User: A tryptophan on a helix of the ribosomal silencing factor RsfS, from Pseudomonadota, marks the site for this 90-residue minibinder. How do the two fit together?

Target: MNLEEMKAAVVDALEDVKATDINVIDVSEMTSLTSCMIIASGSSNRQTKALADNVQKKLKEKGADINGVEGEREGEWVLVDLGDIVVHIMLPATRDYYNLEQLWGAAESRRHNAKAAG

Starting binder: MSEREKRRLMKGILLEIIVLFAARSRGDYEAVVRRIKETLSKMDLESARKILNDVRRIREILQEDIPDKYGPAKRIEELAEEAVREKRGQ

Predicted structure:
């Protein structure tokens, strides 16, 4: 299963459970630890947990390995590590507080500029 | 230490960086610094070098694009440099 197939499967799994504000960020040229971060919001702790469960289920069905899951007990910020993709599922307030997109969005802009110049 | 655990520790550092940037008090800031230092101490040299390279890249981005976060990013870079030096000296 290649990265693009994994990204599509994750987005589909998030949409199935009605995630909002799904943002896919390519971080492959800025960190050695993963290739893509997918950030999405769930409106409640129960929904963030349900979103994380569905991502795991759908990716397992397609043969992907789940390297780890964190934060599912509290549900404010659930992380699903799929290796080349790390999925962040957060309550909107938690997402605003940590502002992952500011850091990784800047990284993506820098990657686009370097690609265009090269 | 297993390859899976090494990857988990390294990804844990990236998460702690985000938490450090959001710290609102000196106490919270120092608690995160302590956790990062502890995690780095568990790594082998190769893993610590990978973290150092990633943190340097992050610091470069923040220095240009989000200068308010430069200080915390520089602190993490210093911790990673210290960890690499200590592991080379063992």
């Amino acid at each position: 299963m290649n990265l693009e197939e994994m990204k599509a499967a994750v987005v589909d799994a998030l949409e199935d459970v009605k995630a909002t504000d799904i943002n896919v960020i390519d971080v492959s040229e800025m960190t050695s630890l993963t290739s893509c971060m997918i950030i999405a919001s769930g409106s409640s702790n129960r929904q963030t947990k349900a979103l994380a469960d569905n991502v795991q289920k759908k990716l397992k069905e397609k043969g992907a390995d789940i390297n780890g899951v964190e934060g599912e007990r509290e549900g404010e910020w659930v992380l699903v590590d799929l290796g080349d993709i790390v999925v962040h599922i957060m309550l909107p307030a938690t997402r605003d507080y940590y502002n992952l997109e500011q850091l990784w969005g800047a990284a993506e802009s820098r990657r686009h500029n370097a690609k265009a110049a090269g | 230490m297993s390859e899976r655990e090494k990857r988990r520790l390294m990804k844990g550092i990236l998460l702690e960086i985000i938490v450090l940037f959001a710290a609102r008090s000196r106490g919270d800031y120092e608690a995160v610094v302590r956790r990062i230092k502890e995690t780095l101490s568990k790594m082998d040299l190769e893993s610590a070098r990978k973290i150092l390279n990633d943190v340097r890249r992050i610091r470069e981005i923040l220095q240009e694009d989000i200068p308010d976060k430069y200080g915390p990013a520089k602190r993490i870079e210093e911790l990673a440099e210290e960890a690499v030096r200590e592991k080379r000296g063992q």

Model: That tryptophan, W104, meets the binder's third helix, which also reaches target M30, T31, S32 and R110. The binder's first helix lies across target L33, W77, Y97, Y98 and L103. Every structure and outcome here is a computed prediction, with nothing measured in a lab. Each mutant is compared with the incumbent, the best design so far.

User: With A22->I, is binding tightened or loosened?

Model: Greatly loosened, by the look of the prediction. Binder A22, on the first helix, nestles against target Y97 and Y98 and makes a backbone hydrogen bond to Y97. The mutant has no reliable placement, perhaps because branched isoleucine cannot fit so close to the rings.

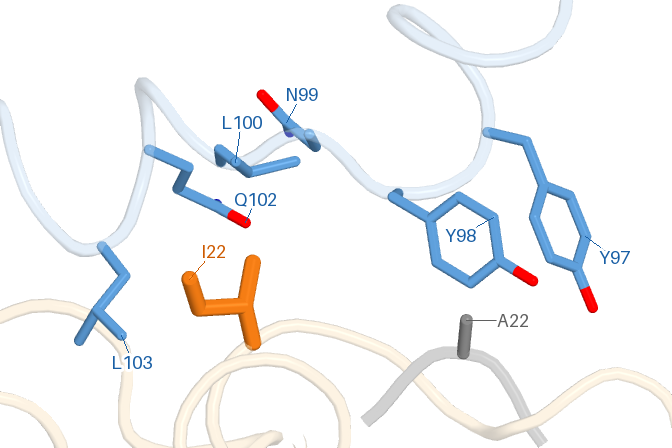
A22->I is laid onto the earlier design's pose near target Y97 and Y98, with the old side chain gray, the new one orange and target residues blue. Throughout, dashed lines are the polar contacts of just the one model drawn; the text follows the consensus of the predictions, so the two can differ.

User: Does L15->P reduce binding?

Model: Yes, predicted binding falls sharply. Binder L15 rests on W77 and L79 in a target strand, and with proline the docking becomes uncertain. Proline lacks a backbone amide hydrogen and may distort the first helix here.

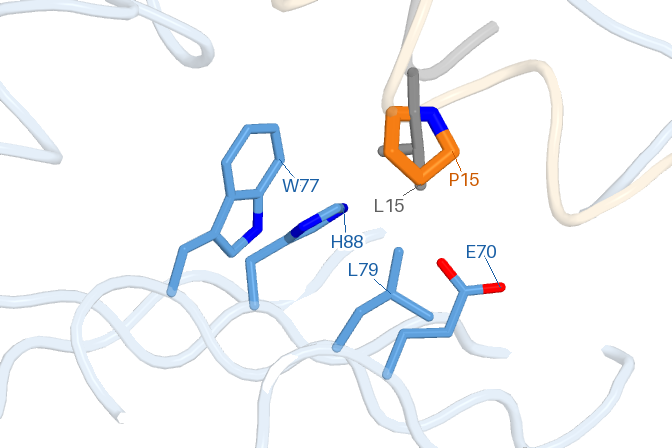
L15->P is shown with target W77 and L79.

User: Can you tell me whether I61->Q improves affinity?

Model: No, modelled affinity drops steeply. Binder I61, on the third helix, touches target M30, A106 and A107. Glutamine yields no dependable pose, probably because its polar amide suits that greasy patch poorly.

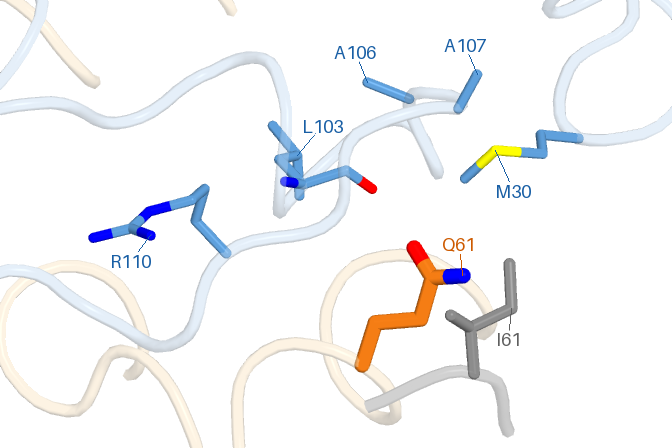
I61->Q is shown with target M30, A106 and A107.

User: K50->R: good idea or bad idea for binding?

Model: Good idea: predicted affinity rises, and this becomes the incumbent. Binder K50, on the third helix, has no steady partner. Arginine hydrogen-bonds to target S32, backbone included, and leans on L33, plausibly because its broad guanidinium offers donors in more directions.

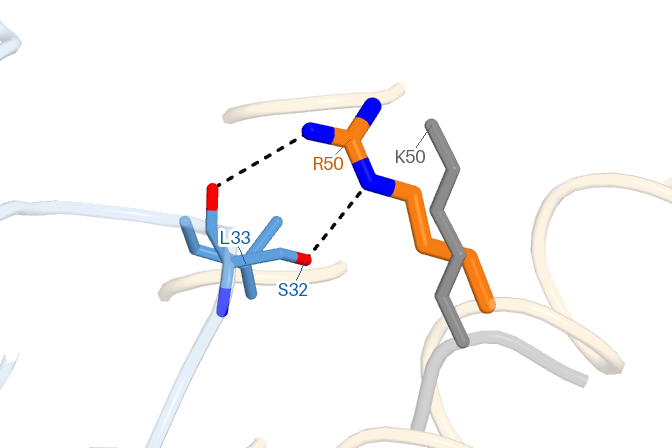
K50->R is shown with target S32 and L33.

User: Does I51->L tighten binding or loosen it?

Model: It is predicted to loosen it severely. Binder I51, on the third helix, only grazes target L33, yet the leucine mutant cannot be placed with confidence. So faint a contact does not explain the loss.

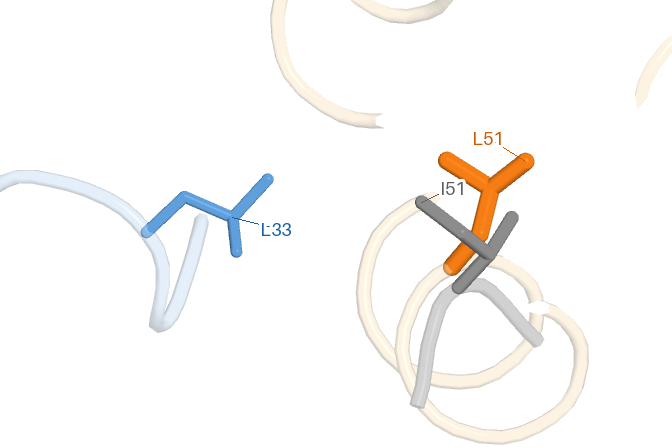
I51->L is shown with target L33.

User: Is binding reduced by I61->W?

Model: Yes, computed binding is reduced. In the incumbent, binder I61 contacts target M30, A106 and R110. Tryptophan keeps M30 and R110 but loses A106. Taken with the glutamine result, this suggests the position needs a compact, nonpolar side chain.

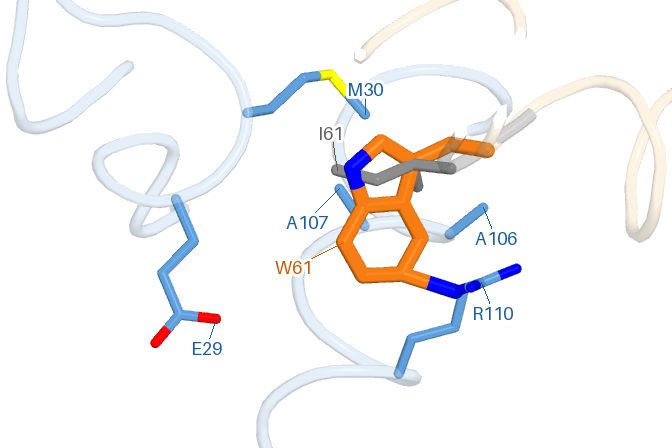
I61->W is shown with target M30, A106 and R110.

User: Would F21->A improve affinity?

Model: No, expected affinity drops a long way. Binder F21, on the first helix, lays its ring against target L103. Alanine's methyl probably cannot span that gap, and no convincing complex emerges.

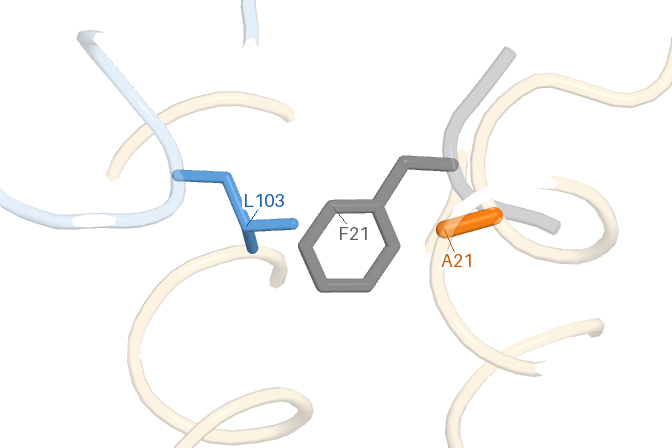
F21->A is shown with target L103.

User: D54->S/D65->V: good idea or bad?

Model: Bad idea; predicted binding drops heavily. On the binder's third helix, D54 hydrogen-bonds to target T31 and S32, while D65 touches target A106 and forms a salt bridge with R110. The mutant has no trustworthy pose. Losing those polar links may be the cause, but neither swap can be blamed alone.

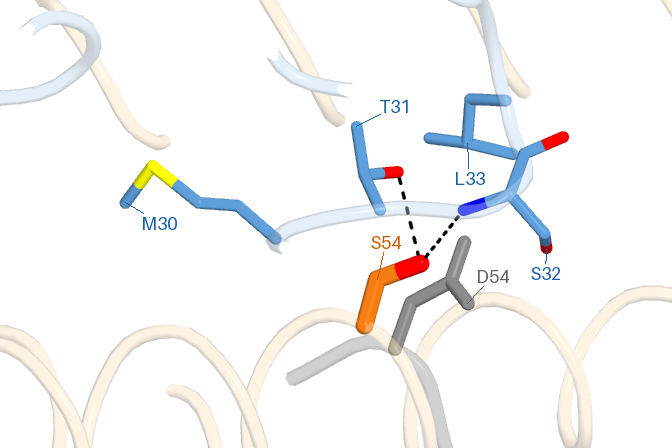
D54->S is shown with target T31 and S32.

User: With I58->V, is binding tighter or looser?

Model: Much looser, as modelled. Binder I58, on the third helix, sits against target M30 and W104. Valine is only one carbon smaller, yet its docking is uncertain, suggesting that this spot needs to be filled closely.

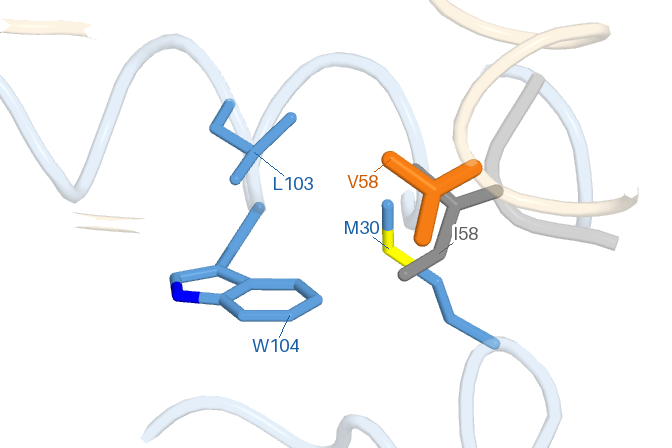
I58->V is shown with target M30, L103 and W104.

User: Does V19->M reduce binding?

Model: No, predicted binding holds, and the incumbent stays. Binder V19, on the first helix, brushes target W77 and Y98, and methionine brushes only Y98. Elsewhere, gains and losses may cancel: binder R24 gains a hydrogen bond to the backbone of target Y97, for instance, while binder K11 loses one to target G83.

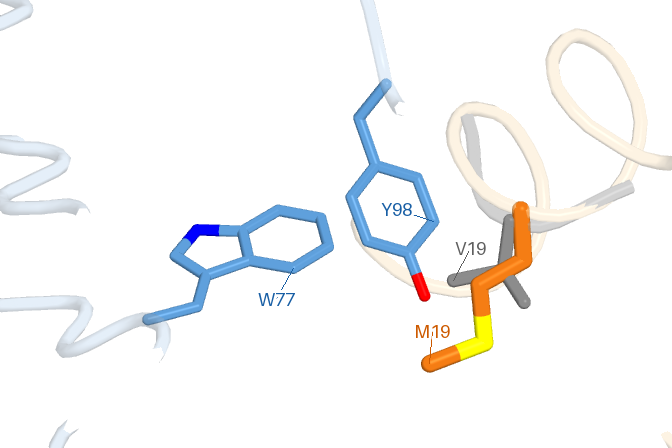
V19->M is shown with target W77 and Y98.

User: Can you say whether I58->W improves affinity?

Model: No, computed affinity drops. Tryptophan keeps isoleucine's partners, target M30 and W104, and adds contact with T31 and a hydrogen bond to the M30 backbone. Those gains do not explain a loss, though its bulk may strain a space that valine underfills.

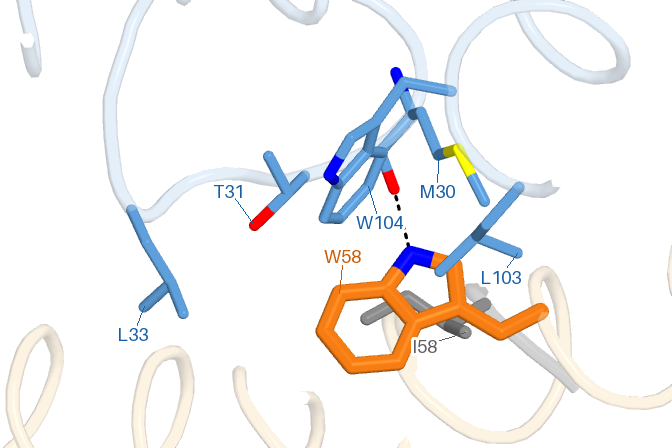
I58->W is shown with target M30, T31 and W104.

User: Is L15->T a good or a bad idea?

Model: Good idea: predicted affinity rises greatly, making this the incumbent. Leucine touches target W77 and L79, whereas threonine touches only W77, so the contacts leave the gain unexplained. A smaller side chain may let the first helix settle better, provided it avoids proline's backbone constraints.

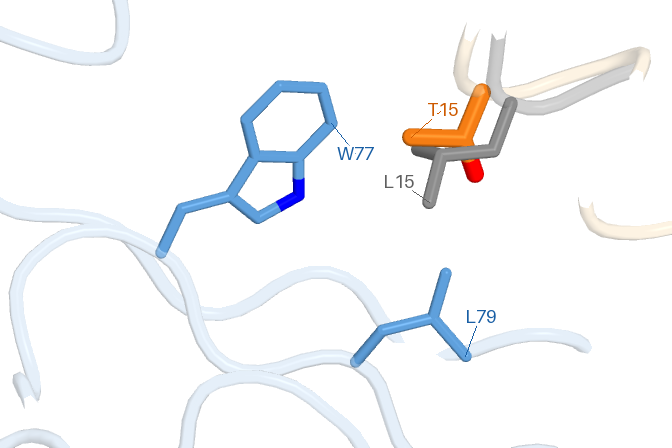
L15->T is shown with target W77 and L79.

User: With D65->M, is binding tightened or loosened?

Model: Tightened, according to the prediction, and the swap is kept. Binder D65 gives up its salt bridge with target R110, and methionine lies along A106, S109 and R110. Binder R57 also gains contact with target E29, and binder E64 with R110. An uncharged side chain may suit this face of the target helix better.

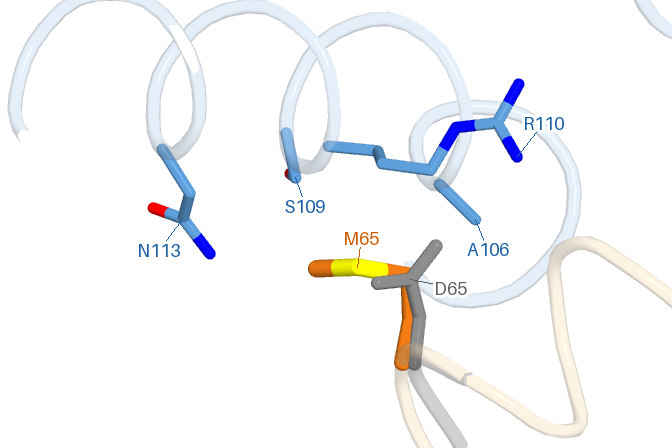
D65->M is shown with target A106, S109 and R110.

User: Does K11->L/L62->V reduce binding?

Model: No, it increases predicted binding, and both swaps join the incumbent. On the first helix, binder K11 has a salt bridge with target D81 and a hydrogen bond to the G83 backbone. Leucine loses both, still touches L33 and D81, and adds V86. Binder R7 now pairs with D81 and hydrogen-bonds to the L33 backbone, perhaps taking over lysine's polar role. On the third helix, binder V62 only skims target L103, where leucine makes fuller contact. Neither swap can be credited separately.

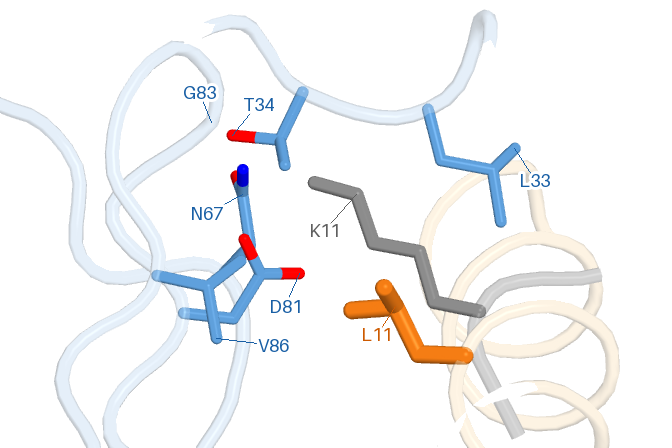
K11->L is shown with target L33, D81 and V86.

User: Tell me whether R50->A improves affinity.

Model: No, modelled affinity is steady, so binder R50 stays. Alanine loses the hydrogen bonds to target S32 and the contact with L33, and scarcely reaches S32. Arginine's advantage over lysine may therefore owe little to those bonds, or the swaps kept since may make them dispensable.

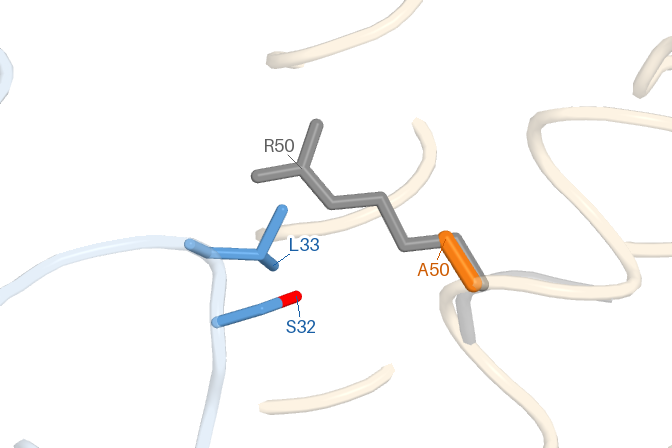
R50->A is shown with target S32 and L33.

User: M65->L: good idea or bad idea?

Model: Neither, really. Predicted binding holds steady, and the incumbent stands. Binder M65 now lies against target S109 and R110, while leucine meets A106 and R110, and binder I61 loses its contact with A106. It looks like an even trade in packing.

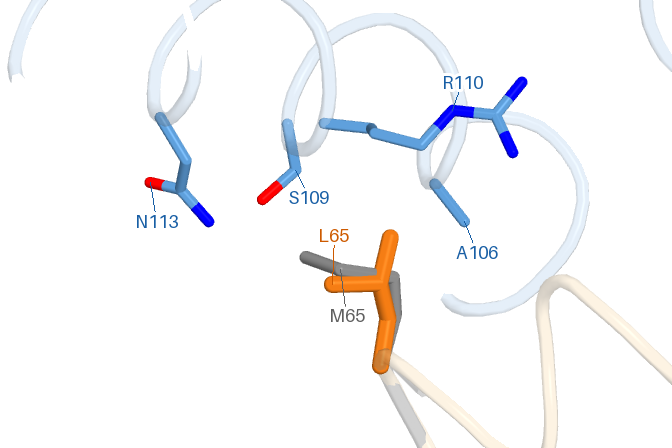
M65->L is shown with target A106, S109 and R110.

User: Does M65->S tighten binding or loosen it?

Model: Seemingly neither in the prediction, so methionine remains. Serine gives up the packing on target S109 and R110, making only glancing contact with A106 and R110. Since methionine, leucine and serine fare alike, the earlier gain may come more from removing aspartate than from adding bulk.

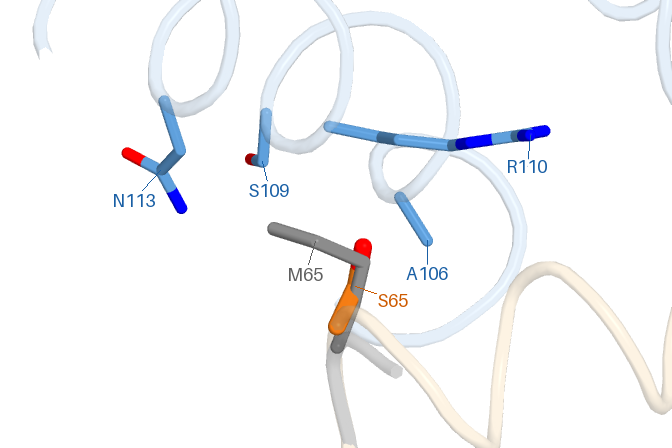
M65->S is shown with target A106, S109 and R110.

User: Does I18->P reduce binding?

Model: No, computed binding holds, though the swap is not kept. Binder I18, on the first helix, touches target W77, Y98, L100 and L103, and proline retains only L100. Neighbours may compensate, as binder I17 picks up L103 and binder V19 picks up W77. The contacts do not explain why the helix tolerates proline here.

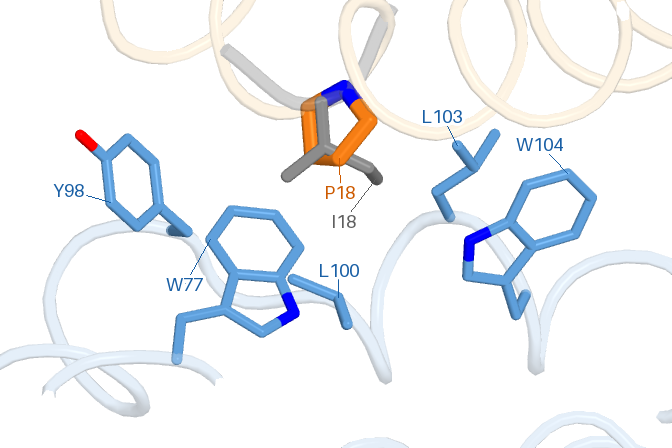
I18->P is shown with target W77, Y98, L100 and L103.

User: Which design comes out best overall?

Model: The one carrying K11->L/L15->T/K50->R/L62->V/D65->M. It is predicted to bind far better than the start, with a confidently modelled interface.

Its sequence: MSEREKRRLMLGILTEIIVLFAARSRGDYEAVVRRIKETLSKMDLESARRILNDVRRIREIVQEMIPDKYGPAKRIEELAEEAVREKRGQ

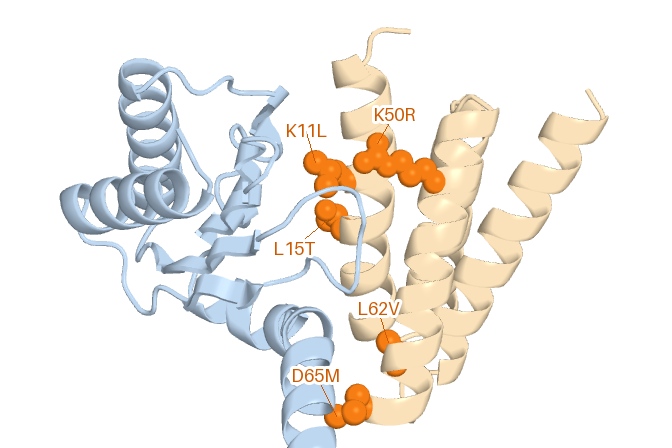
The whole final complex has the target in pale blue and the binder in pale orange, with side chains that differ from the start as orange spheres.

User: What does this target want from a binder?

Model: The predictions favor closely fitted nonpolar side chains on both contacting helices. On the first, that means small A22 against target Y97 and Y98, and large F21 against target L103. On the third, it means isoleucine at 58, against target M30 and W104, and at 61, against M30 and A106. Binder I51 is also worth keeping, despite its slight contact.

Beside target W77, they strongly favor threonine over leucine at binder position 15. Uncharged residues of several sizes serve at 65, and L11 with V62 is favored as a pair. At the target's T31 and S32 loop, binder D54 supplies hydrogen bonds, though its worth is not isolated. Arginine at 50 is preferred to lysine, but alanine matches it in the final design.

The predictions argue against a bulky residue at binder position 22, trimming 21 or 58, tryptophan at 58 or 61, glutamine at 61, leucine at 51, proline at 15, and the pair D54->S/D65->V. Across this site, they favor a side chain that fits over one that simply touches more.